Interface mutations in a minibinder designed against ribonuclease VapC3

The starting design was a helical minibinder of 63 residues that laid its second and third helices against a largely helical surface of ribonuclease VapC3 from the TACK group. All structures and mutational effects described here came from computation, not from laboratory measurement.

Target sequence: MAAEKIVIDASIIAKCFLEEKYSDKASKLMDAHTSGRFRLVAPSLIVYEVLNALKRSNIYTKEELTLVSQSINKYDFELWDLEEGLKEEVIKIAVGYGLSVYDASYIALARVLNTTFFTADEELVRRTKDLKLTKHVREV

Starting binder sequence: RWRRLFESVLADGLTPEERALLERRSRAFIPPMAKYRRKGDERKLEEVEDLFERFLIAFRARR

Predicted starting complex, target first:
């Protein structure tokens, strides 16, 4: 039986591992993923964004950053590359909502999968409200 | 394997702030180990356990 898919971005991972506010909500999503109740999904771009967030936090040595990054890879999130079908939807969302291609990628993926995109980015939630698929992590 | 090292790090007399930091910074290692233990994937479990051990060594060394 296939687990329900939920789209997340790097802000969810940051709330879970780097910050305290909403860390309980972000952890619920991570626990659901590691237990198999849901499958967390993201554009492969998330790997770069997570690494950048970890680095910008300035709390890790080079060795620690490497090891934490490698551990996060072991969560086995379902990563989507920018293939032609997804690319078409990304362009539609980016142009239609005045979003960067990077932000649009998460929303487009949620639309293609007919599911919810959870984020801690309040501005992104506000700007895409009429699509009714972007939710703030507080709603978990 | 890593439990003895973790206990050793805790026994180094960490301040409450250092202990909270260790717990927060090491949090990412625990769920994948639980996942692979649950799945019976011994190879992947060992890979994550190795990552966690190396992290604990690095954390202790920079104190």
């Amino acid at each position: 039986m296939a687990a329900e898919k939920i789209v997340i971005d790097a802000s969810i991972i940051a709330k879970c591992f780097l910050e305290e506010k909403y860390s309980d909500k972000a952890s619920k999503l991570m626990d659901a993923h590691t237990s198999g109740r849901f499958r967390l999904v993201a554009p492969s771009l998330i790997v770069y964004e997570v690494l950048n967030a970890l680095k910008r936090s300035n709390i890790y040595t080079k060795e620690e950053l490497t090891l934490v990054s490698q551990s996060i890879n072991k969560y086995d999130f379902e990563l989507w590359d920018l293939e032609e079908g997804l690319k078409e939807e990304v362009i539609k969302i980016a142009v239609g909502y005045g979003l960067s291609v990077y932000d649009a990628s998460y929303i487009a993926l949620a639309r293609v999968l007919n599911t919810t995109f959870f984020t801690a980015d309040e501005e992104l939630v506000r700007r895409t409200k009429d699509l009714k698929l972007t939710k703030h992590v507080r709603e978990v | 394997r890593w439990r003895r090292l973790f206990e050793s790090v805790l026994a180094d007399g960490l301040t409450p702030e250092e202990r909270a930091l260790l717990e927060r910074r090491s949090r990412a290692f625990i769920p994948p180990m639980a996942k692979y233990r649950r799945k019976g994937d011994e190879r992947k479990l060992e890979e994550v356990e190795d990552l966690f051990e190396r992290f604990l060594i690095a954390f202790r060394a920079r104190r």

On binder helix 2, R25 lay against target I59 and Y60, while A28, F29, P31 and P32 covered a patch that included target F17, L67, V68, S71 and Y75. Binder K35 and Y36 made polar contacts with target D76 and the adjacent backbone. Helix 3 followed the target helix that runs from E63 to Y75, with salt bridges from binder E47 to target K74 and from binder R62 to target E64. Each mutant was compared with its parent, the best design at that point. Mutations are always in the binder, and target residues are identified as such.

The F29M+R62K mutant was predicted to impair binding severely. In the parent, F29 rested on target L67, V68 and S71, and R62 touched target T61 while pairing with target E64. Methionine lacks the flat ring of phenylalanine, and lysine offers fewer hydrogen bonds than arginine. Either loss may have mattered, but the mutant could not be placed reliably on the target.

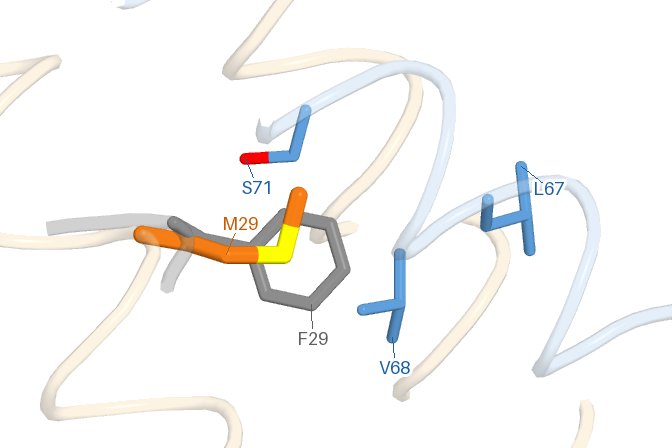
F29M overlaid on the parent's pose beside target L67, V68 and S71, with the old side chain in gray, the new one in orange and target residues in blue. Each close-up shows one of several predicted models, with close polar atoms joined by dashes; the text follows the consensus of the predictions, so the two can differ.

K35Q+R54L was computed to be highly unfavorable. K35 had formed a salt bridge with target D76 and hydrogen bonds to the backbone of target K74 and Y75, and R54 had leaned on target L67. Neutral glutamine cannot keep that salt bridge, although without a trustworthy model of the complex the effects of the two mutations could not be told apart.

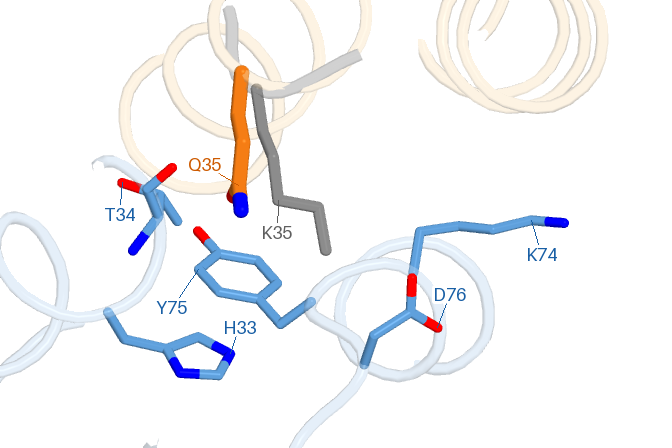
K35Q superimposed on the parent's pose, with target T34, K74, Y75 and D76.

With A28H+P32V, the modelled interface deteriorated. H28 touched target F17 and Y75 but lacked the backbone hydrogen bonds that alanine had made to target S71 and Y75. V32 kept the partners of proline, target K74 and Y75. Despite some gains elsewhere, F29 came away from target L67 and V68, suggesting that added bulk had shifted helix 2.

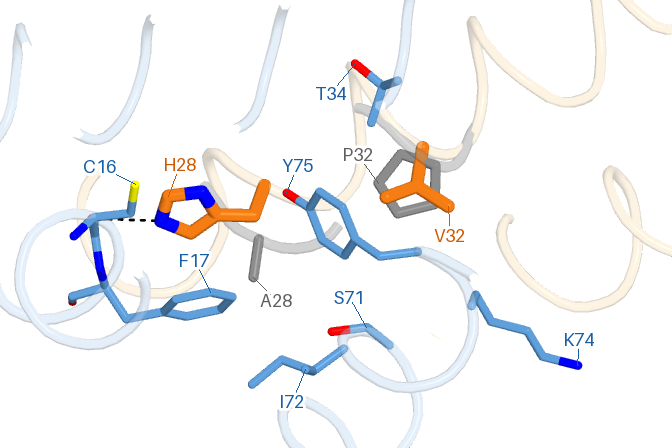
A28H and P32V among target F17, S71, K74 and Y75.

P31R+K35Y was predicted to destabilize the complex substantially. R31 stayed against target Y75 and added a hydrogen bond to target S27 and a salt bridge with target D31. Y35, however, merely lay against target T34 and D76, without the polar bonds of lysine, and Y36 lost its hydrogen bond to target D76. The losses around this aspartate may have outweighed the new charge pair.

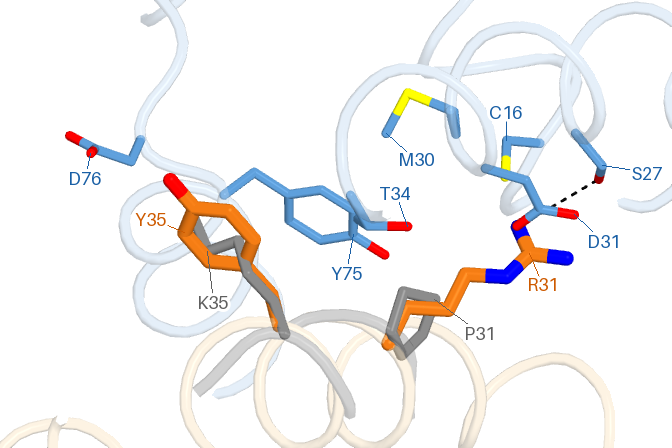
P31R and K35Y with target S27, D31, T34, Y75 and D76.

The K35Y+R54G mutant was predicted to be roughly neutral. Here Y35 donated a hydrogen bond to target D76, perhaps offsetting the loss of the lysine salt bridge and of the bond from Y36. G54 gave up nearly all contact with target L67, which suggested that the arginine was not essential in this background. The starting design remained the parent.

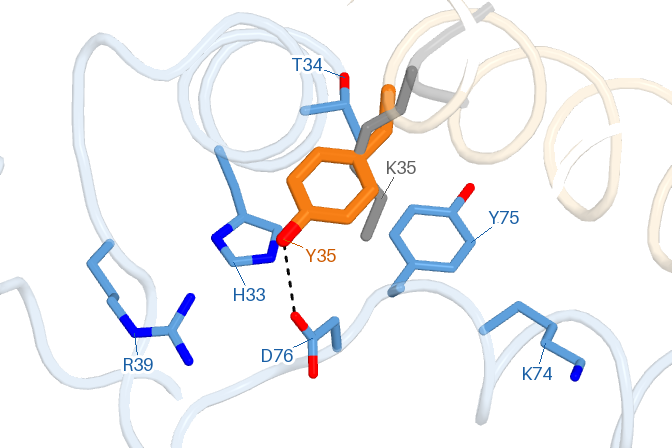
K35Y near target T34, K74, Y75 and D76.

R25V+L51M was predicted to improve binding. Whereas R25 had contacted target I59 and Y60, V25 sat against target Y60 and V68, a hydrophobic site plausibly better suited to valine than to a charged side chain. The flexible M51 kept the contacts of leucine with target Q70 and S71 and extended to target L67 and K74. Nearby, L21 gained contact with target Y60, and R24 with target F17. The two mutations were not tested separately, and both were carried forward.

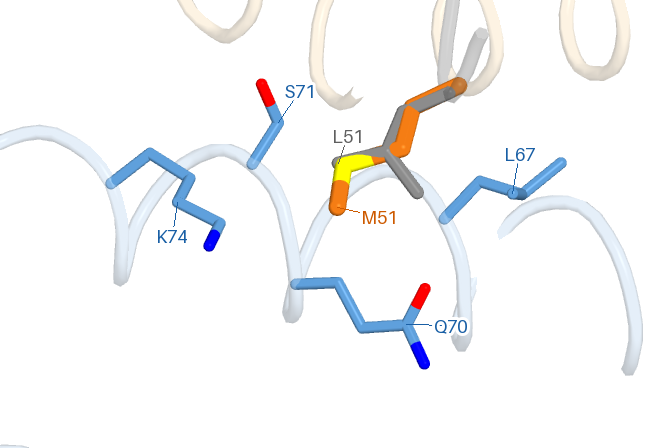
L51M alongside target L67, Q70, S71 and K74.

On this new parent, R24A+R62Y was predicted to be strongly deleterious. R24 had stretched across target F17, L18 and E20, beyond the reach of alanine. R62 had bonded to the backbone of target I59 and formed a salt bridge with target E64, which tyrosine cannot do. No dependable binding mode emerged, so these losses could only be inferred.

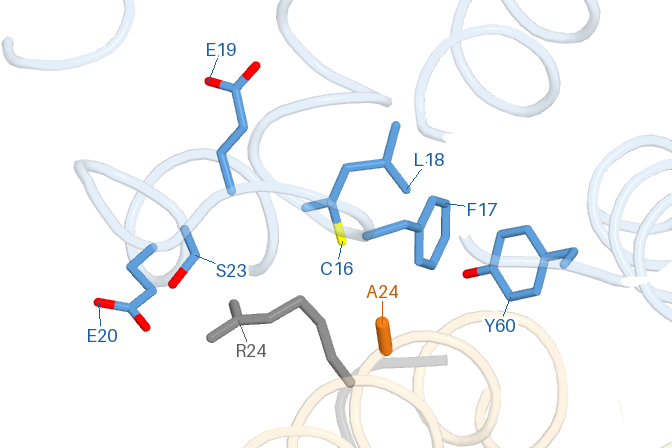
R24A placed on the parent's pose, with target F17, L18, E19 and E20.

The modelled interface also deteriorated with R54Y+F59L. Y54 still met target L67 but lost the salt bridge that R54 made with target E63 in this parent. Position 59 only grazed target E64 with either side chain. The lost charge pair was a possible cause, though the earlier tolerance of R54G argued against a general need for arginine there.

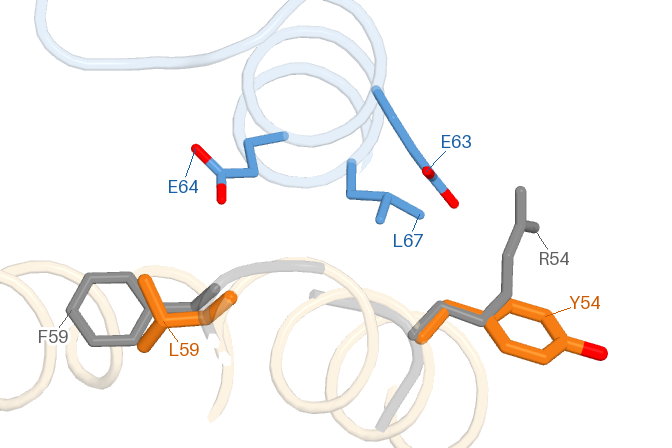
R54Y and F59L with target E63, E64 and L67.

Y36D+R62Y was predicted to impair binding greatly. Y36 had rested on target K74 and hydrogen-bonded to its backbone and to target D76. Aspartate would remove the ring and bring a negative charge near target D76, while R62Y would again remove the salt bridge with target E64. The position of the mutant on the target was too uncertain to confirm either effect.

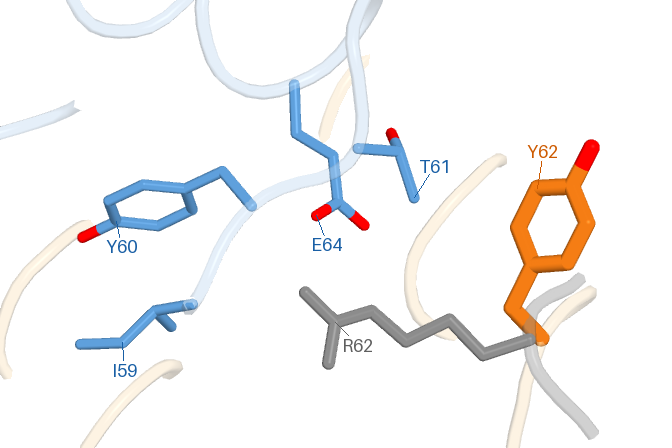
R62Y overlaid on the parent's pose near target I59, Y60, T61 and E64.

A28E+E47F was computed to be very unfavorable. A28 had fitted closely against target F17 with a backbone hydrogen bond to target S71, and E47 had paired with target K74. The calculation did not settle on a credible complex. Crowding a carboxylate against an aromatic ring and depriving the target lysine of its partner were both plausible costs.

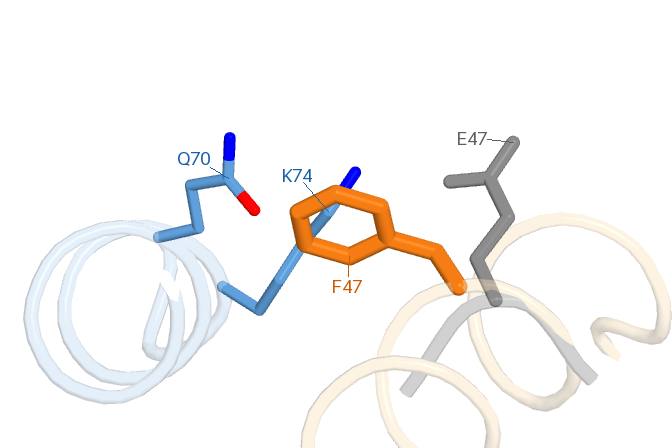
E47F superimposed on the parent's pose beside target Q70 and K74.

The A28S+M33I mutant was predicted to be deleterious. S28 preserved the contacts of alanine and added a hydrogen bond to target S71, while position 33 had no persistent target contact before or after. The contacts did not explain the result, although both new residues generally favor helices less than those they replaced.

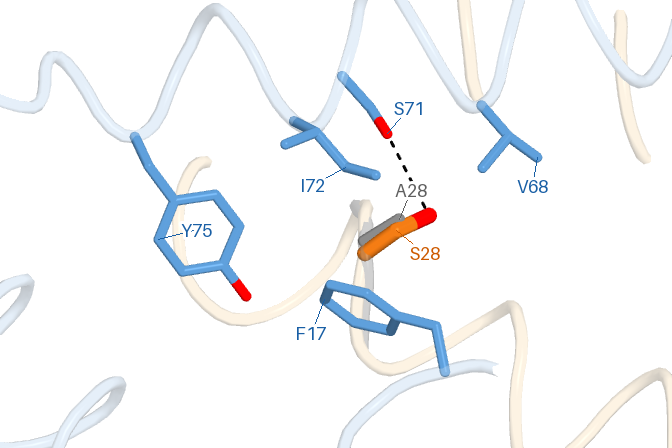
A28S with target F17, V68, S71 and Y75.

P32L+K35Y was predicted to stabilize the complex. L32 retained contact with target K74 and Y75 and also reached target S71. Y35 lay against target T34 and hydrogen-bonded to target D76, and K39 took over the salt bridge with that aspartate, while P31 drew back from target T34 and Y75. Leucine may have filled the site more fully and suited the helix better than proline. K35Y had brought no gain in its earlier pairings, but P32L was never tested alone, so the benefit belonged to the pair. This mutant became the parent.

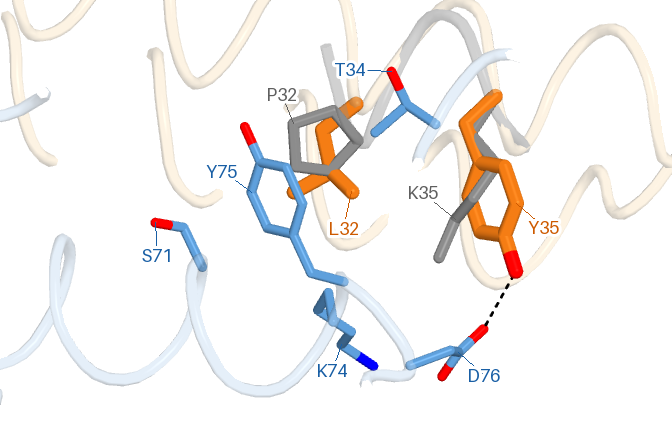
P32L and K35Y among target T34, S71, K74, Y75 and D76.

A28S+A58R was computed to be unfavorable. S28 remained on target F17 and added a hydrogen bond to target Y75, and R58 added a salt bridge to the contact that alanine had made with target E63. These apparent gains left the outcome unexplained. New polar bonds do not always repay the cost of removing water from the groups involved.

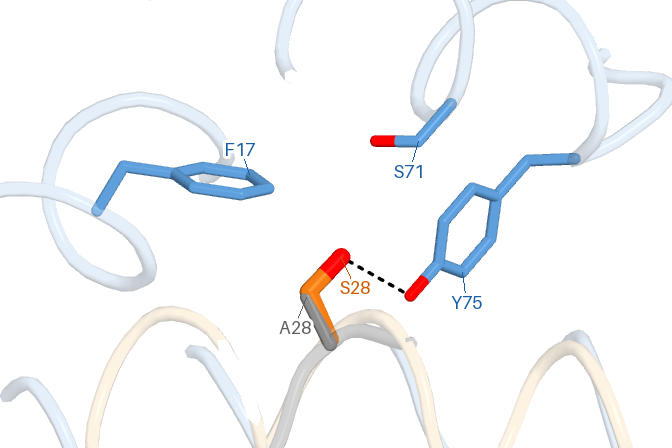
A28S beside target F17, S71 and Y75.

With P31S+F59W, the modelled interface improved. P31 had only brushed target D31 and T34, whereas S31 hydrogen-bonded to both. A small hydroxyl group seemed well matched to this polar edge, and removing proline may also have relaxed the helix. Further along, A20 met target E19, L21 replaced R24 against target L18, and R24 bonded to the backbone of target S23. W59, like phenylalanine, scarcely reached target E64, though a contribution could not be excluded. Both mutations were retained in the new parent.

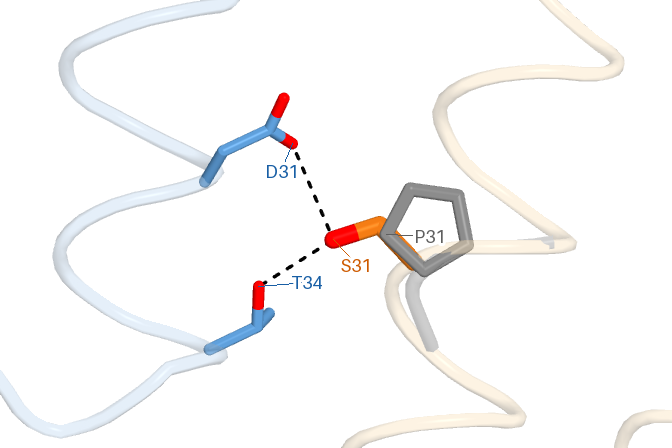
P31S next to target D31 and T34.

A28P+F55A was predicted to be severely deleterious. F55 had spanned target Y60, E64, L67 and V68, whereas A55 made only glancing contact with target L67. P28 touched target F17 and Y75 but lost the backbone hydrogen bond to the latter, and L21 parted from target L18 and Y60. An emptied hydrophobic site and a proline-distorted helix could each have contributed.

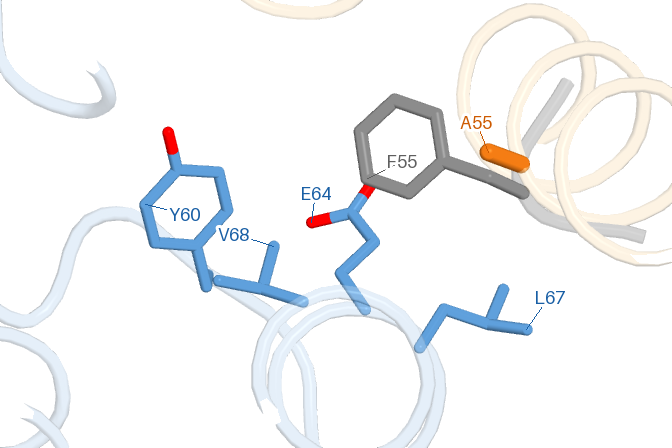
F55A with target Y60, E64, L67 and V68.

The A20E+K39E mutant was predicted to destabilize the complex. E20 put a negative charge close to target E19, where alanine had made a simple contact, and E39 lost the salt bridge from lysine to target D76. R24 also lost its pairing with target E19. Both mutations directed acids toward acidic parts of the target, making repulsion a likely explanation.

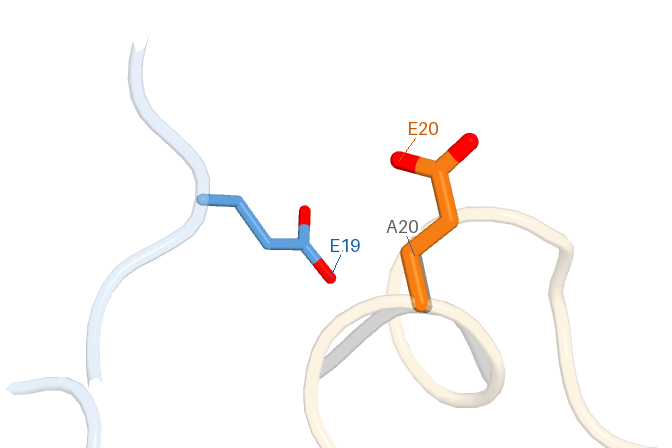
A20E and target E19.

A20M+Y35R was predicted to impair binding. M20 did not maintain the contact of alanine with target E19. R35 stayed on target T34 and bonded to the backbone of target H33, but despite its charge it did not engage target D76 as tyrosine had. R24 lost polar bonds to target E19, S23 and S27, so the cost may have been spread along helix 2. The parent was kept.

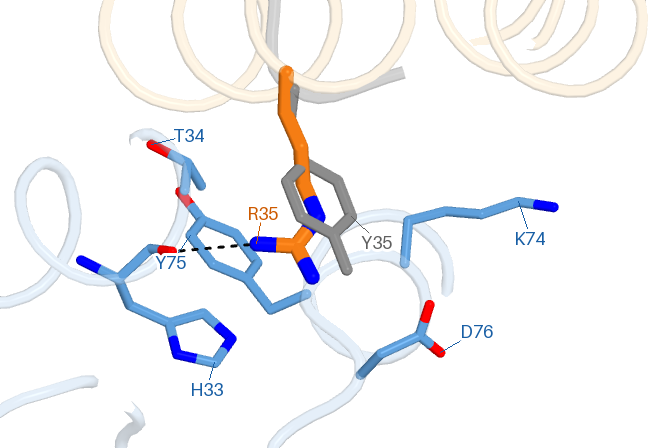
Y35R with target H33, T34, K74, Y75 and D76.

The best design overall was therefore R25V+P31S+P32L+K35Y+L51M+F59W. It was predicted to bind far better than the starting design, and its interface was modelled with confidence.

Final binder sequence: RWRRLFESVLADGLTPEERALLERVSRAFISLMAYYRRKGDERKLEEVEDMFERFLIAWRARR

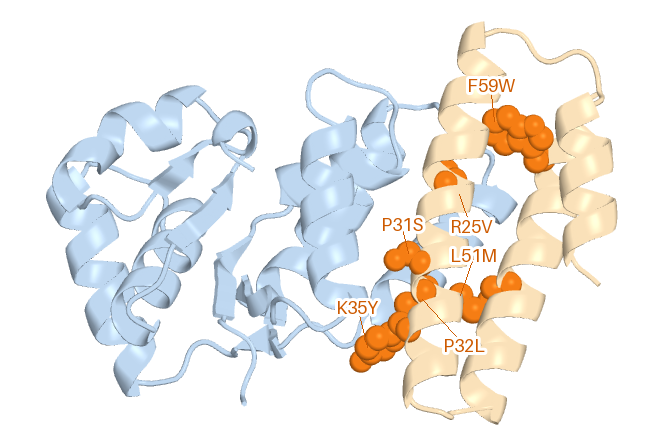
The whole final complex, with the target in pale blue, the binder in pale orange and the side chains that differ from the start as orange spheres.

Because mutations came in pairs, the preferences of single positions remained inferences. The predictions favored a hydrophobic center over target F17, Y60, L67, V68, S71 and Y75, built from aliphatic side chains at binder positions 21, 25 and 32, methionine at 51, phenylalanine at 29 and 55, and a small alanine at 28. Around it they favored hydroxyl groups, with S31 facing target D31 and T34, and Y35 and Y36 facing target D76. At the rim they favored complementary charges: binder R24 with target E19 and D24, R27 with target D31, K39 with target D76, R54 with target E63, R62 with target E64, and E47 with target K74.

The predictions disfavored every mutant that replaced A28 or R62, even with serine or lysine respectively, as well as those that cut R24 or F55 back to alanine or placed acids near target E19 or D76. An added hydrogen bond or salt bridge did not guarantee a gain, and the favored designs extended their contacts while keeping the hydrophobic center filled and the charged rim paired.